# Mutations in a nanobody designed against elongation factor Ts

The target was elongation factor Ts from an Actinomycetes bacterium, or possibly one domain of it.

Target sequence: MIDGYSHPPANKLGVLVQVRGGSDEIARKLAMHIAASPATRWIGREDVPEDVVTAEREIYTNSDEVQSKPEQAREKIVEGMLNKRFFAEQVLVDQPWIHETSKSVGEVLGEQGAEVLEFERLQLG

Starting nanobody, numbered sequentially along the chain: QVQLQESGGGLVQAGGSLRLSCAASGNTDRLFIMGWYRQAPGKEREFVAAIAGEDGAFYADSVKGRFTISRDNAKNTVYLQMNSLKPEDTAVYYCASRMQEYWGQGTQVTVSS

The predicted pose of the binder on its target:
Amino acid sequence: MIDGYSHPPANKLGVLVQVRGGSDEIARKLAMHIAASPATRWIGREDVPEDVVTAEREIYTNSDEVQSKPEQAREKIVEGMLNKRFFAEQVLVDQPWIHETSKSVGEVLGEQGAEVLEFERLQLG
Amino acid sequence: QVQLQESGGGLVQAGGSLRLSCAASGNTDRLFIMGWYRQAPGKEREFVAAIAGEDGAFYADSVKGRFTISRDNAKNTVYLQMNSLKPEDTAVYYCASRMQEYWGQGTQVTVSS
């Protein structure tokens, strides 16, 4: 299924999404979510290049915030930061669902037996 | 891995037509959305047209009504028919796929007045 969204006022933005399974309504809501989430770069964690994840983890590890903690706690804190500040921001299925932020996109898709195969943002105007 | 190869560019007078082709090779089973982009000298790359599936076609406002995107899935090839060409259509045209992860090398289109 393919759906689009025009983003007023100055620039006309379309979002196309290919969804296997689910309903036309879930595809429409997903296109709206993607349009509202400009930081989205990947569909799933498996799509993120390993060197990108490694670089991000290193940034958090070397941060003053992490270095001020007991050494034995740092790894767990860094993984939590990675989940919340990187994956939940840039990976579609990890994002809070804009239509019900208590659930992730992945949880909503799973409940409806749906899978995102591709998406694209198009600058129409 | 997917490889994209554009062809069909060239020099044409204003009002003329060209047909661009984008041949895809490699692992092509997940190329549902394919697009054409262009970059003129000194400008940012801009969207031209996209096709989703067999005939879901989408166009930038600047080319709507003059350009037609189509595809032949048996040949893994996407086409851009460009009619009523204008000097402002002069650019390198790129084919792209899968959230712009794969790009061709581009084909030059030059429209003379």

All structures and effects were computed rather than measured, with each effect reflecting how a structure prediction rated the interface.

1. The F32V mutation shortened a CDR1 side chain of the binder. F32 had rested against target I2 and Q18, while its backbone hydrogen-bonded to target E118. The design was predicted to bind more weakly than the parent sequence, which was retained. No reliable binding mode emerged, possibly because the small, β-branched valine could not cover the surface reached by the aromatic ring.

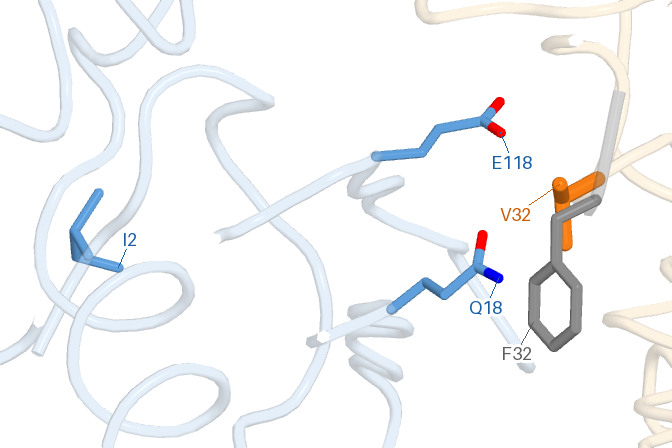
F32V is shown with the old side chain in gray, the new one in orange, and target I2, Q18 and E118 in blue. The close-ups each come from a single predicted structure, whose polar contacts are dashed; the text goes by what most predictions agree on, which may be fewer bonds.

2. R30L/A52L placed leucines in CDR1 and CDR2. Binder R30 had hydrogen-bonded to the backbone of target L117, and A52 had touched target I2. The predicted effect was negative, and neither mutation was kept. The nanobody's placement became uncertain. Leucine cannot make a side-chain hydrogen bond and may have crowded the space around position 52, but the two effects could not be separated.

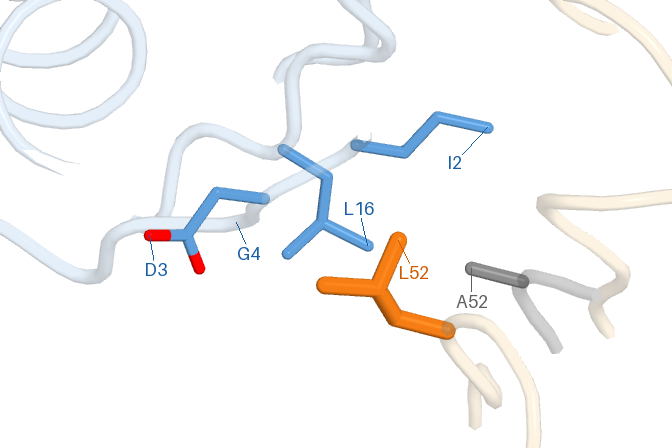
A52L is shown beside target I2, D3, G4 and L16.

3. In CDR3, R98P/M99R altered adjacent residues. Binder R98 had only grazed target D47, E118 and E120, whereas M99 had lain against target I43 and F119 and made a backbone hydrogen bond to E120. The pair was predicted to boost binding and entered the parent sequence. P98 settled against target E120. R99 preserved the methionine's contacts, adding a salt bridge to target E118 and a hydrogen bond to the backbone of target R41. Binder S97 and Q100 gained hydrogen bonds to the two target glutamates, while F32, I33 and Y37 lost theirs. Arginine plausibly suited this site because its aliphatic stem can cover nonpolar residues while its tip meets an acid, although neither mutation was introduced alone.

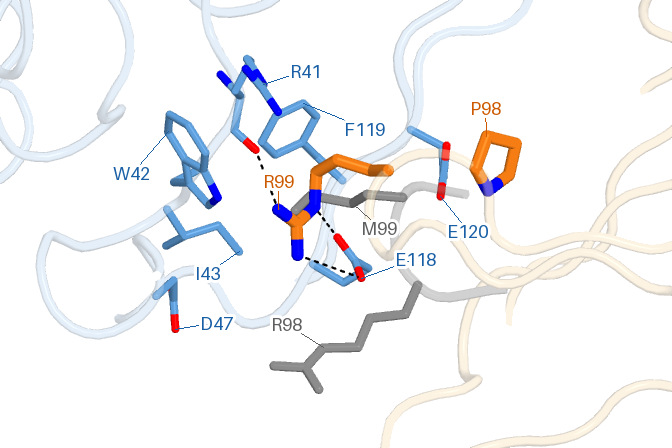
R98P/M99R is shown with target R41, I43, E118, F119 and E120.

4. F32M/I33R changed the part of CDR1 where F32 had contacted target I2 and Q18, and I33 had nestled among target L16, E118, F119 and E120. This design was predicted to bind far more weakly and was set aside. It gave no dependable complex. A charged group at the partly nonpolar site of I33 may have been costly despite the nearby glutamates, though losing the ring at position 32 could also have mattered.

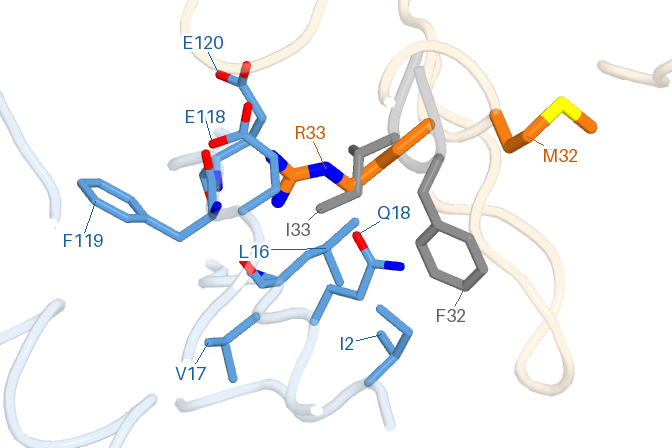
F32M/I33R is laid onto the earlier design's pose, near target I2, L16, Q18, E118, F119 and E120.

5. I33R/R99S introduced an arginine in CDR1 and removed one from CDR3. Binder I33 had sat against target L16 and E118 to E120, and R99 had engaged target R41, I43 and the same stretch of strand. The combination was predicted to be severely damaging, so the parent sequence stood. No orientation could be assigned with confidence. Serine is too short to reproduce the arginine's salt bridge and packing, and this may have compounded a disturbance at position 33.

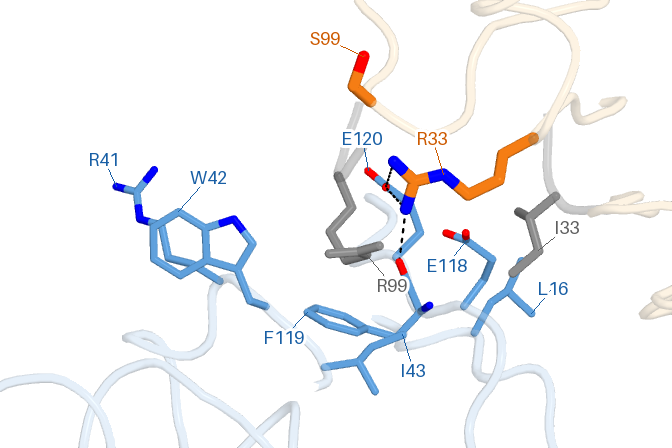
I33R/R99S is shown among target L16, R41, I43, E118, F119 and E120.

6. F58H/Q100E involved CDR2, where F58 had covered target L16 and L122, and CDR3, where Q100 had hydrogen-bonded to target E118. The predicted effect was strongly negative, and the design was dropped. Its contacts could not be established. Histidine is a more polar partner for the leucines, and glutamate would bring negative charge toward target E118, so either could have contributed.

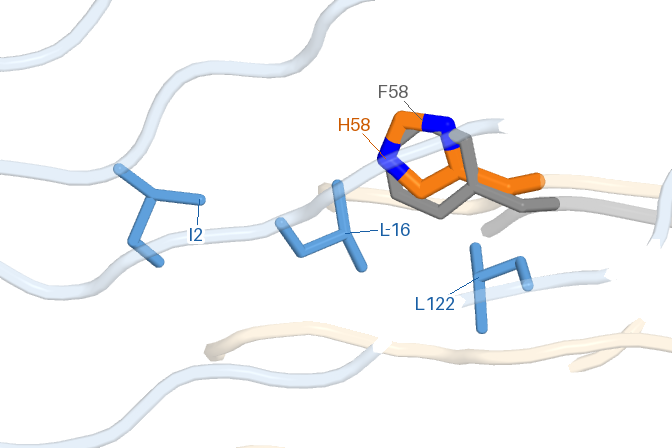
F58H is shown next to target I2, L16 and L122.

7. I33R/R99K replaced the binder isoleucine lying against target L16 and F119, together with the arginine paired with target E118. The mutations were predicted to diminish binding greatly and were not adopted. No convincing arrangement of the two proteins was found. Keeping a positive charge at position 99 thus did not rescue a design containing R33, although lysine, which lacks the branched hydrogen-bonding tip of arginine, may have carried its own cost.

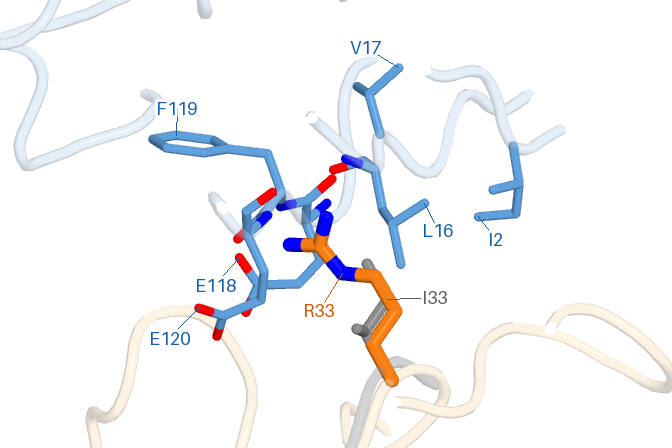
I33R is laid onto the earlier design's pose, with target L16, V17, E118, F119 and E120.

8. A50F enlarged a CDR2 residue whose methyl group had touched target L122. Weaker binding was predicted, and alanine was retained. The ring reached target E120 as well as L122. However, binder I33 exchanged its contacts with target F119 and E120 for V17, binder S97 lost its hydrogen bond to E120, and binder R30 approached the like charge of target R20. The extra bulk appeared to shift the interface at the expense of existing interactions.

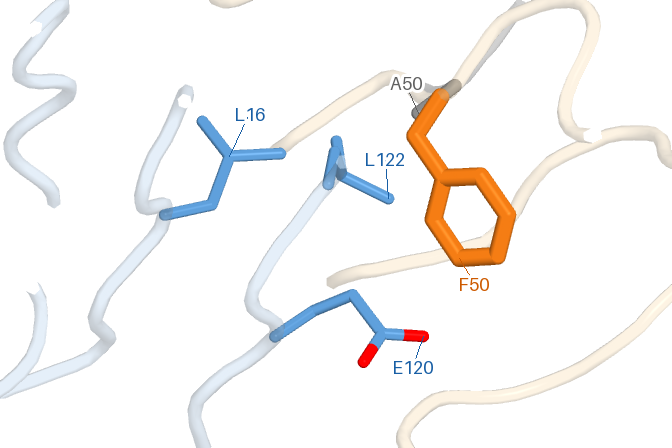
A50F is shown with target L16, E120 and L122.

9. F32I/R99I put isoleucine into both CDR1 and CDR3. Binder F32 had leaned on target I2 and Q18, while R99 had combined packing against target I43 and F119 with polar bonds to R41, E118 and E120. The design was predicted to bind much more weakly and was discarded. Its binding mode remained unresolved. Isoleucine is hydrophobic but supplies neither a flat ring nor a long, charged side chain, suggesting that hydrophobicity alone was insufficient at one or both sites.

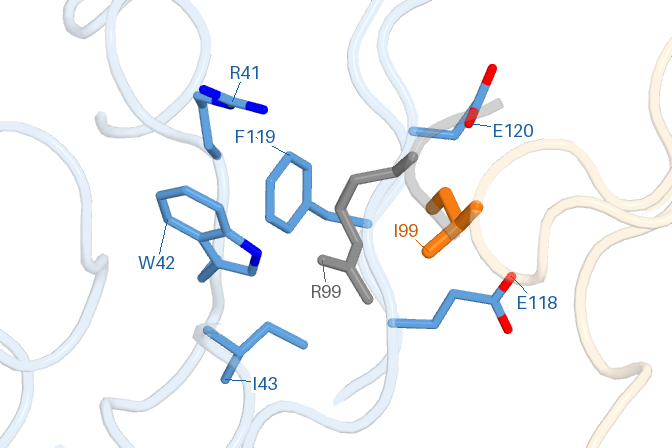
R99I is shown beside target R41, I43, E118, F119 and E120.

10. P98N exchanged the CDR3 proline that had rested on target E120. This single mutation was predicted to be highly damaging, and proline stayed. The nanobody could not be placed reliably. Because proline restricts the backbone, it may have held CDR3 in a shape that presented R99 to the target, a role that the more flexible asparagine would fill poorly.

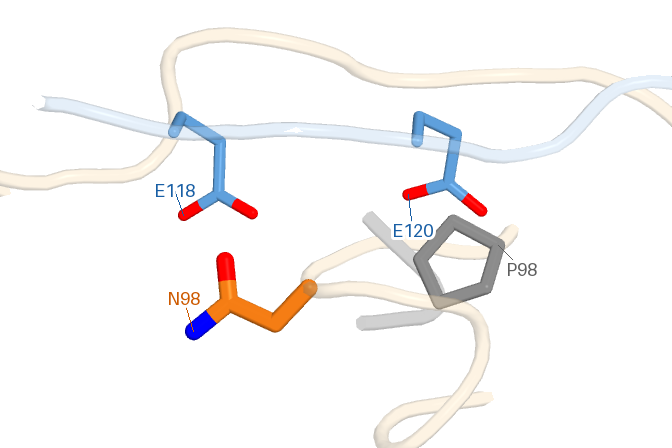
P98N is shown with target E118 and E120.

11. F32N/I33V reduced the size of neighbouring CDR1 residues, which had together contacted target I2, L16, Q18 and E118 to E120. The predicted effect was negative, leaving the parent sequence unchanged. N32 only brushed target Q18 and L117, and V33 retained packing with E120 alone. Binder R30 gained a salt bridge to target D47, and CDR3 rearranged around the glutamates. These changes apparently did not offset the thinner CDR1 packing, to which both mutations may have contributed.

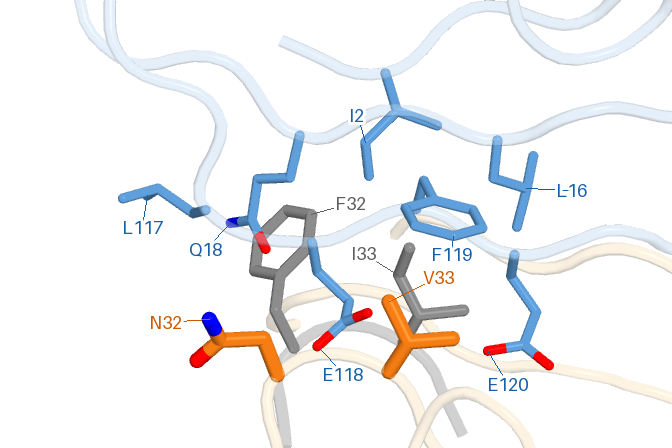
F32N/I33V is shown among target I2, L16, Q18 and L117 to E120.

12. S97R lengthened a CDR3 residue that had hydrogen-bonded to target E120. It was predicted to diminish binding and was not carried forward. R97 formed a salt bridge with target E118, and binder R99 gained a hydrogen bond to the backbone of target F119. Meanwhile, binder F58, P98 and R99 lost packing against target L122, E120 and E118, respectively. Another arginine directed at an already paired glutamate probably offered too little to repay this disruption.

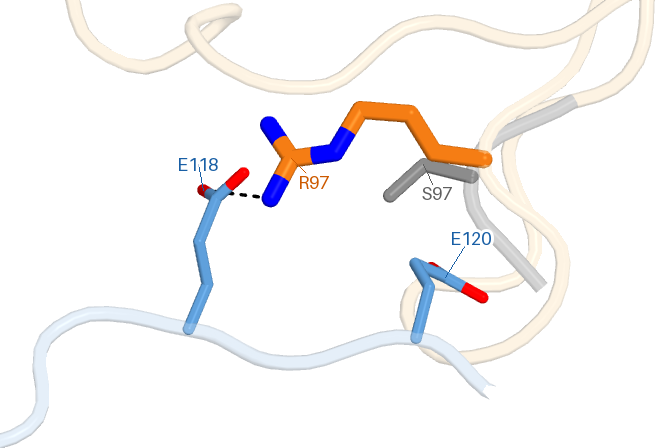
S97R is shown next to target E118 and E120.

13. E54D/G56S modified two CDR2 residues, neither of which had made a persistent contact with the target. The design was predicted to bind more tightly and became the parent sequence. D54 and S56 also lacked steady contacts, so direct interactions did not explain the result. Elsewhere, the backbone of binder G53 gained a hydrogen bond to target Q18, and F32 gained packing with target L117 and E118, while F58, S97 and Q100 each gave up some contact. An altered loop conformation was a possible cause, with the share of each mutation unknown.

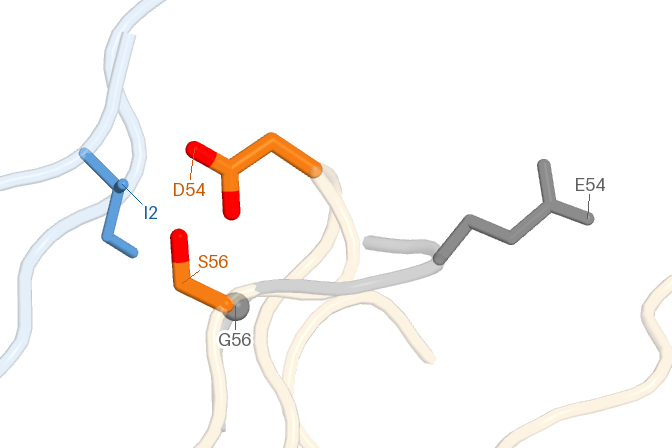
E54D/G56S is shown near target I2, with the old binder laid onto the new pose.

14. F32N alone replaced the CDR1 ring, which by then lay across target Q18, L117 and E118. Far weaker binding was predicted, and phenylalanine was kept. No well-defined complex was obtained. Together with F32V, this suggested that the site needed a broad nonpolar side chain. The milder loss with F32N/I33V had arisen in a different parent sequence, so the size of the penalty may have depended on context.

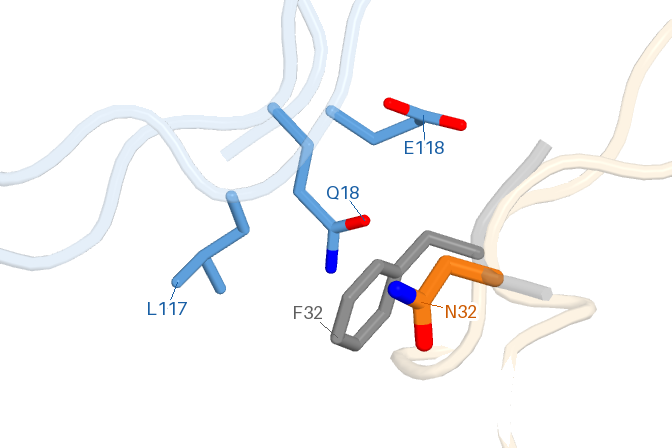
F32N is shown beside target Q18, L117 and E118.

15. E101Y substituted an aromatic residue for a CDR3 glutamate that had formed a salt bridge with target R41. The mutation was predicted to be damaging and was rejected. Y101 lay against target W42 and P49, and binder R30 and F58 regained earlier contacts, but G53 lost its hydrogen bond to target Q18 and P98 moved from target E120 to E118. The new aromatic packing seemed a poor exchange for the lost polar interactions.

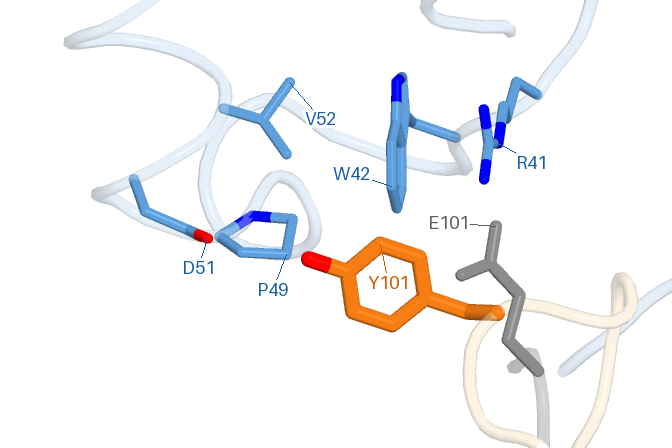
E101Y is shown with target R41, W42, P49, D51 and V52.

16. Y59L/P98S changed a CDR2 tyrosine that had scarcely reached target L124 and the CDR3 proline beside target E120. The predicted effect was strongly negative, and the parent sequence was retained. L59 remained peripheral, whereas S98 hydrogen-bonded to target E118. Binder Q100 lost its own hydrogen bond to that glutamate, and E101 lost its salt bridge to target R41. The rearrangement was consistent with proline organizing CDR3, although an effect of Y59L could not be excluded.

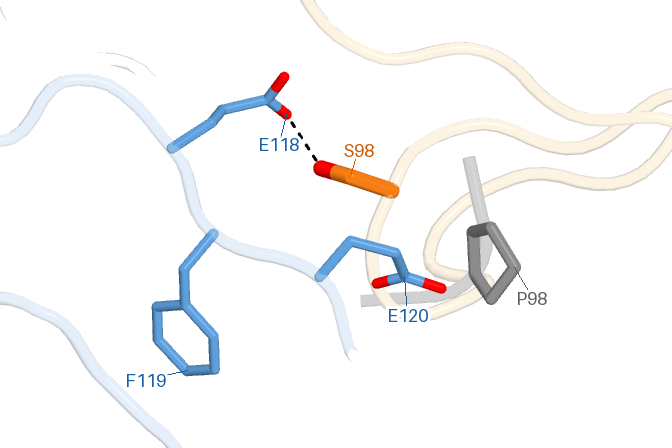
P98S is shown near target E118, F119 and E120, with the old binder laid onto the new pose.

17. F58R/P98V replaced the CDR2 ring touching target L16 and the CDR3 proline touching target E120. The design was predicted to bind far more weakly and was not pursued. Both new side chains still made contact, R58 with target L16 and L122 and V98 with E120, and I33 regained its backbone hydrogen bond to E118. However, binder R99 lost its backbone hydrogen bond to target E120, and Q100 and E101 lost their polar links to target E118 and R41. Valine may have failed to preserve the loop's shape, and a charge beside the leucines may have added to the cost.

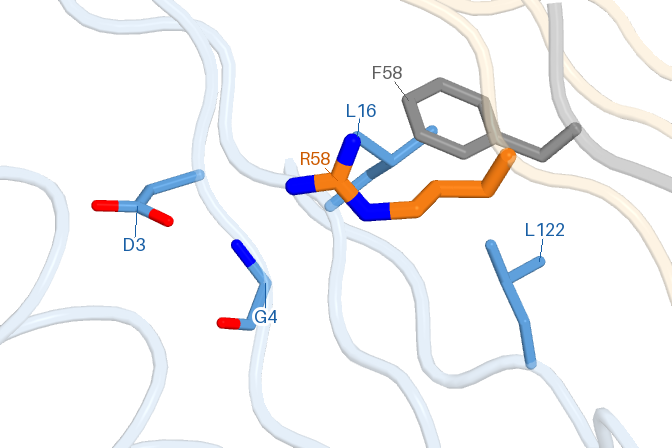
F58R is shown beside target D3, G4, L16 and L122.

18. I33R was introduced alone, at the CDR1 position that had fitted among target L16, E118, F119 and E120. It was predicted to diminish binding sharply, and isoleucine remained. No trustworthy binding geometry resulted. Arginine here was therefore sufficient for a large predicted loss, as seen in every paired design containing it. The site probably required compact nonpolar packing, even though acidic residues flanked it.

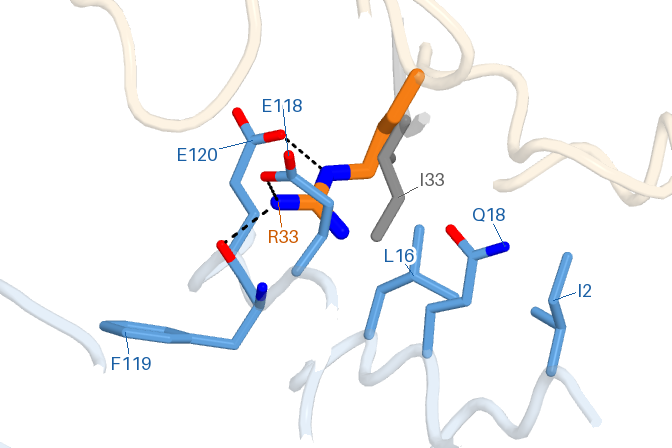
I33R is shown among target I2, L16, Q18, E118, F119 and E120.

19. F58M exchanged the CDR2 ring resting on target L16 for a flexible, nonpolar chain. The mutation was predicted to be advantageous and was kept. M58 reached target G14, V15 and L122, and binder I33 added contact with target V17. In CDR3, R99 packed against target E120 in place of I43 and E118, and Q100 lost its hydrogen bond to E118. Methionine may have followed the strand surface more closely than a rigid ring while preserving its hydrophobic character.

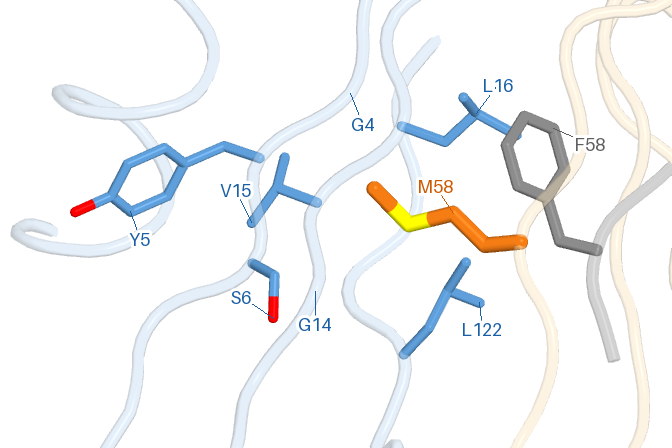
F58M is shown with target G4, G14, V15, L16 and L122.

The best design overall carried E54D/G56S/F58M/R98P/M99R. It was predicted to bind far more tightly than the starting nanobody, and its interface was modelled with confidence.

Final sequence: QVQLQESGGGLVQAGGSLRLSCAASGNTDRLFIMGWYRQAPGKEREFVAAIAGDDSAMYADSVKGRFTISRDNAKNTVYLQMNSLKPEDTAVYYCASPRQEYWGQGTQVTVSS

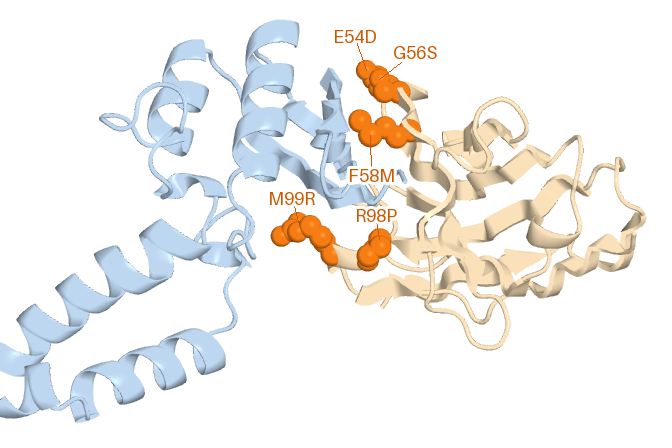
The whole final complex is shown with the target in pale blue, the binder in pale orange, and side chains that differ from the start as orange spheres.

The predictions favored a binder that covered the target's exposed strands with well-fitted nonpolar side chains. In CDR1, this meant an aromatic F32 over target Q18, L117 and E118, and a compact I33 among target L16, V17 and E118 to E120. In CDR2, it meant a small A50 against target L122 and a flexible M58 reaching target G14, V15 and L122. D54 and S56 were favored as a pair, in a loop where G53 hydrogen-bonded to target Q18 and S56 ultimately touched target I2. The framework also contributed, with F47 against target L122 and L124 and D61 bonding to target K12 and L124, although neither position was varied.

In CDR3, the predictions favored P98 followed by R99, which plausibly combined a constrained backbone with a side chain able to cover target F119, pair with E118 and reach the backbone of R41. They disfavored shrinking binder position 32, placing arginine at 33 or 97, adding an aromatic ring at 50 or 101, and replacing the proline at 98. On this target, a new salt bridge or aromatic contact was no assurance of tighter predicted binding when it disturbed the fit of neighbouring residues.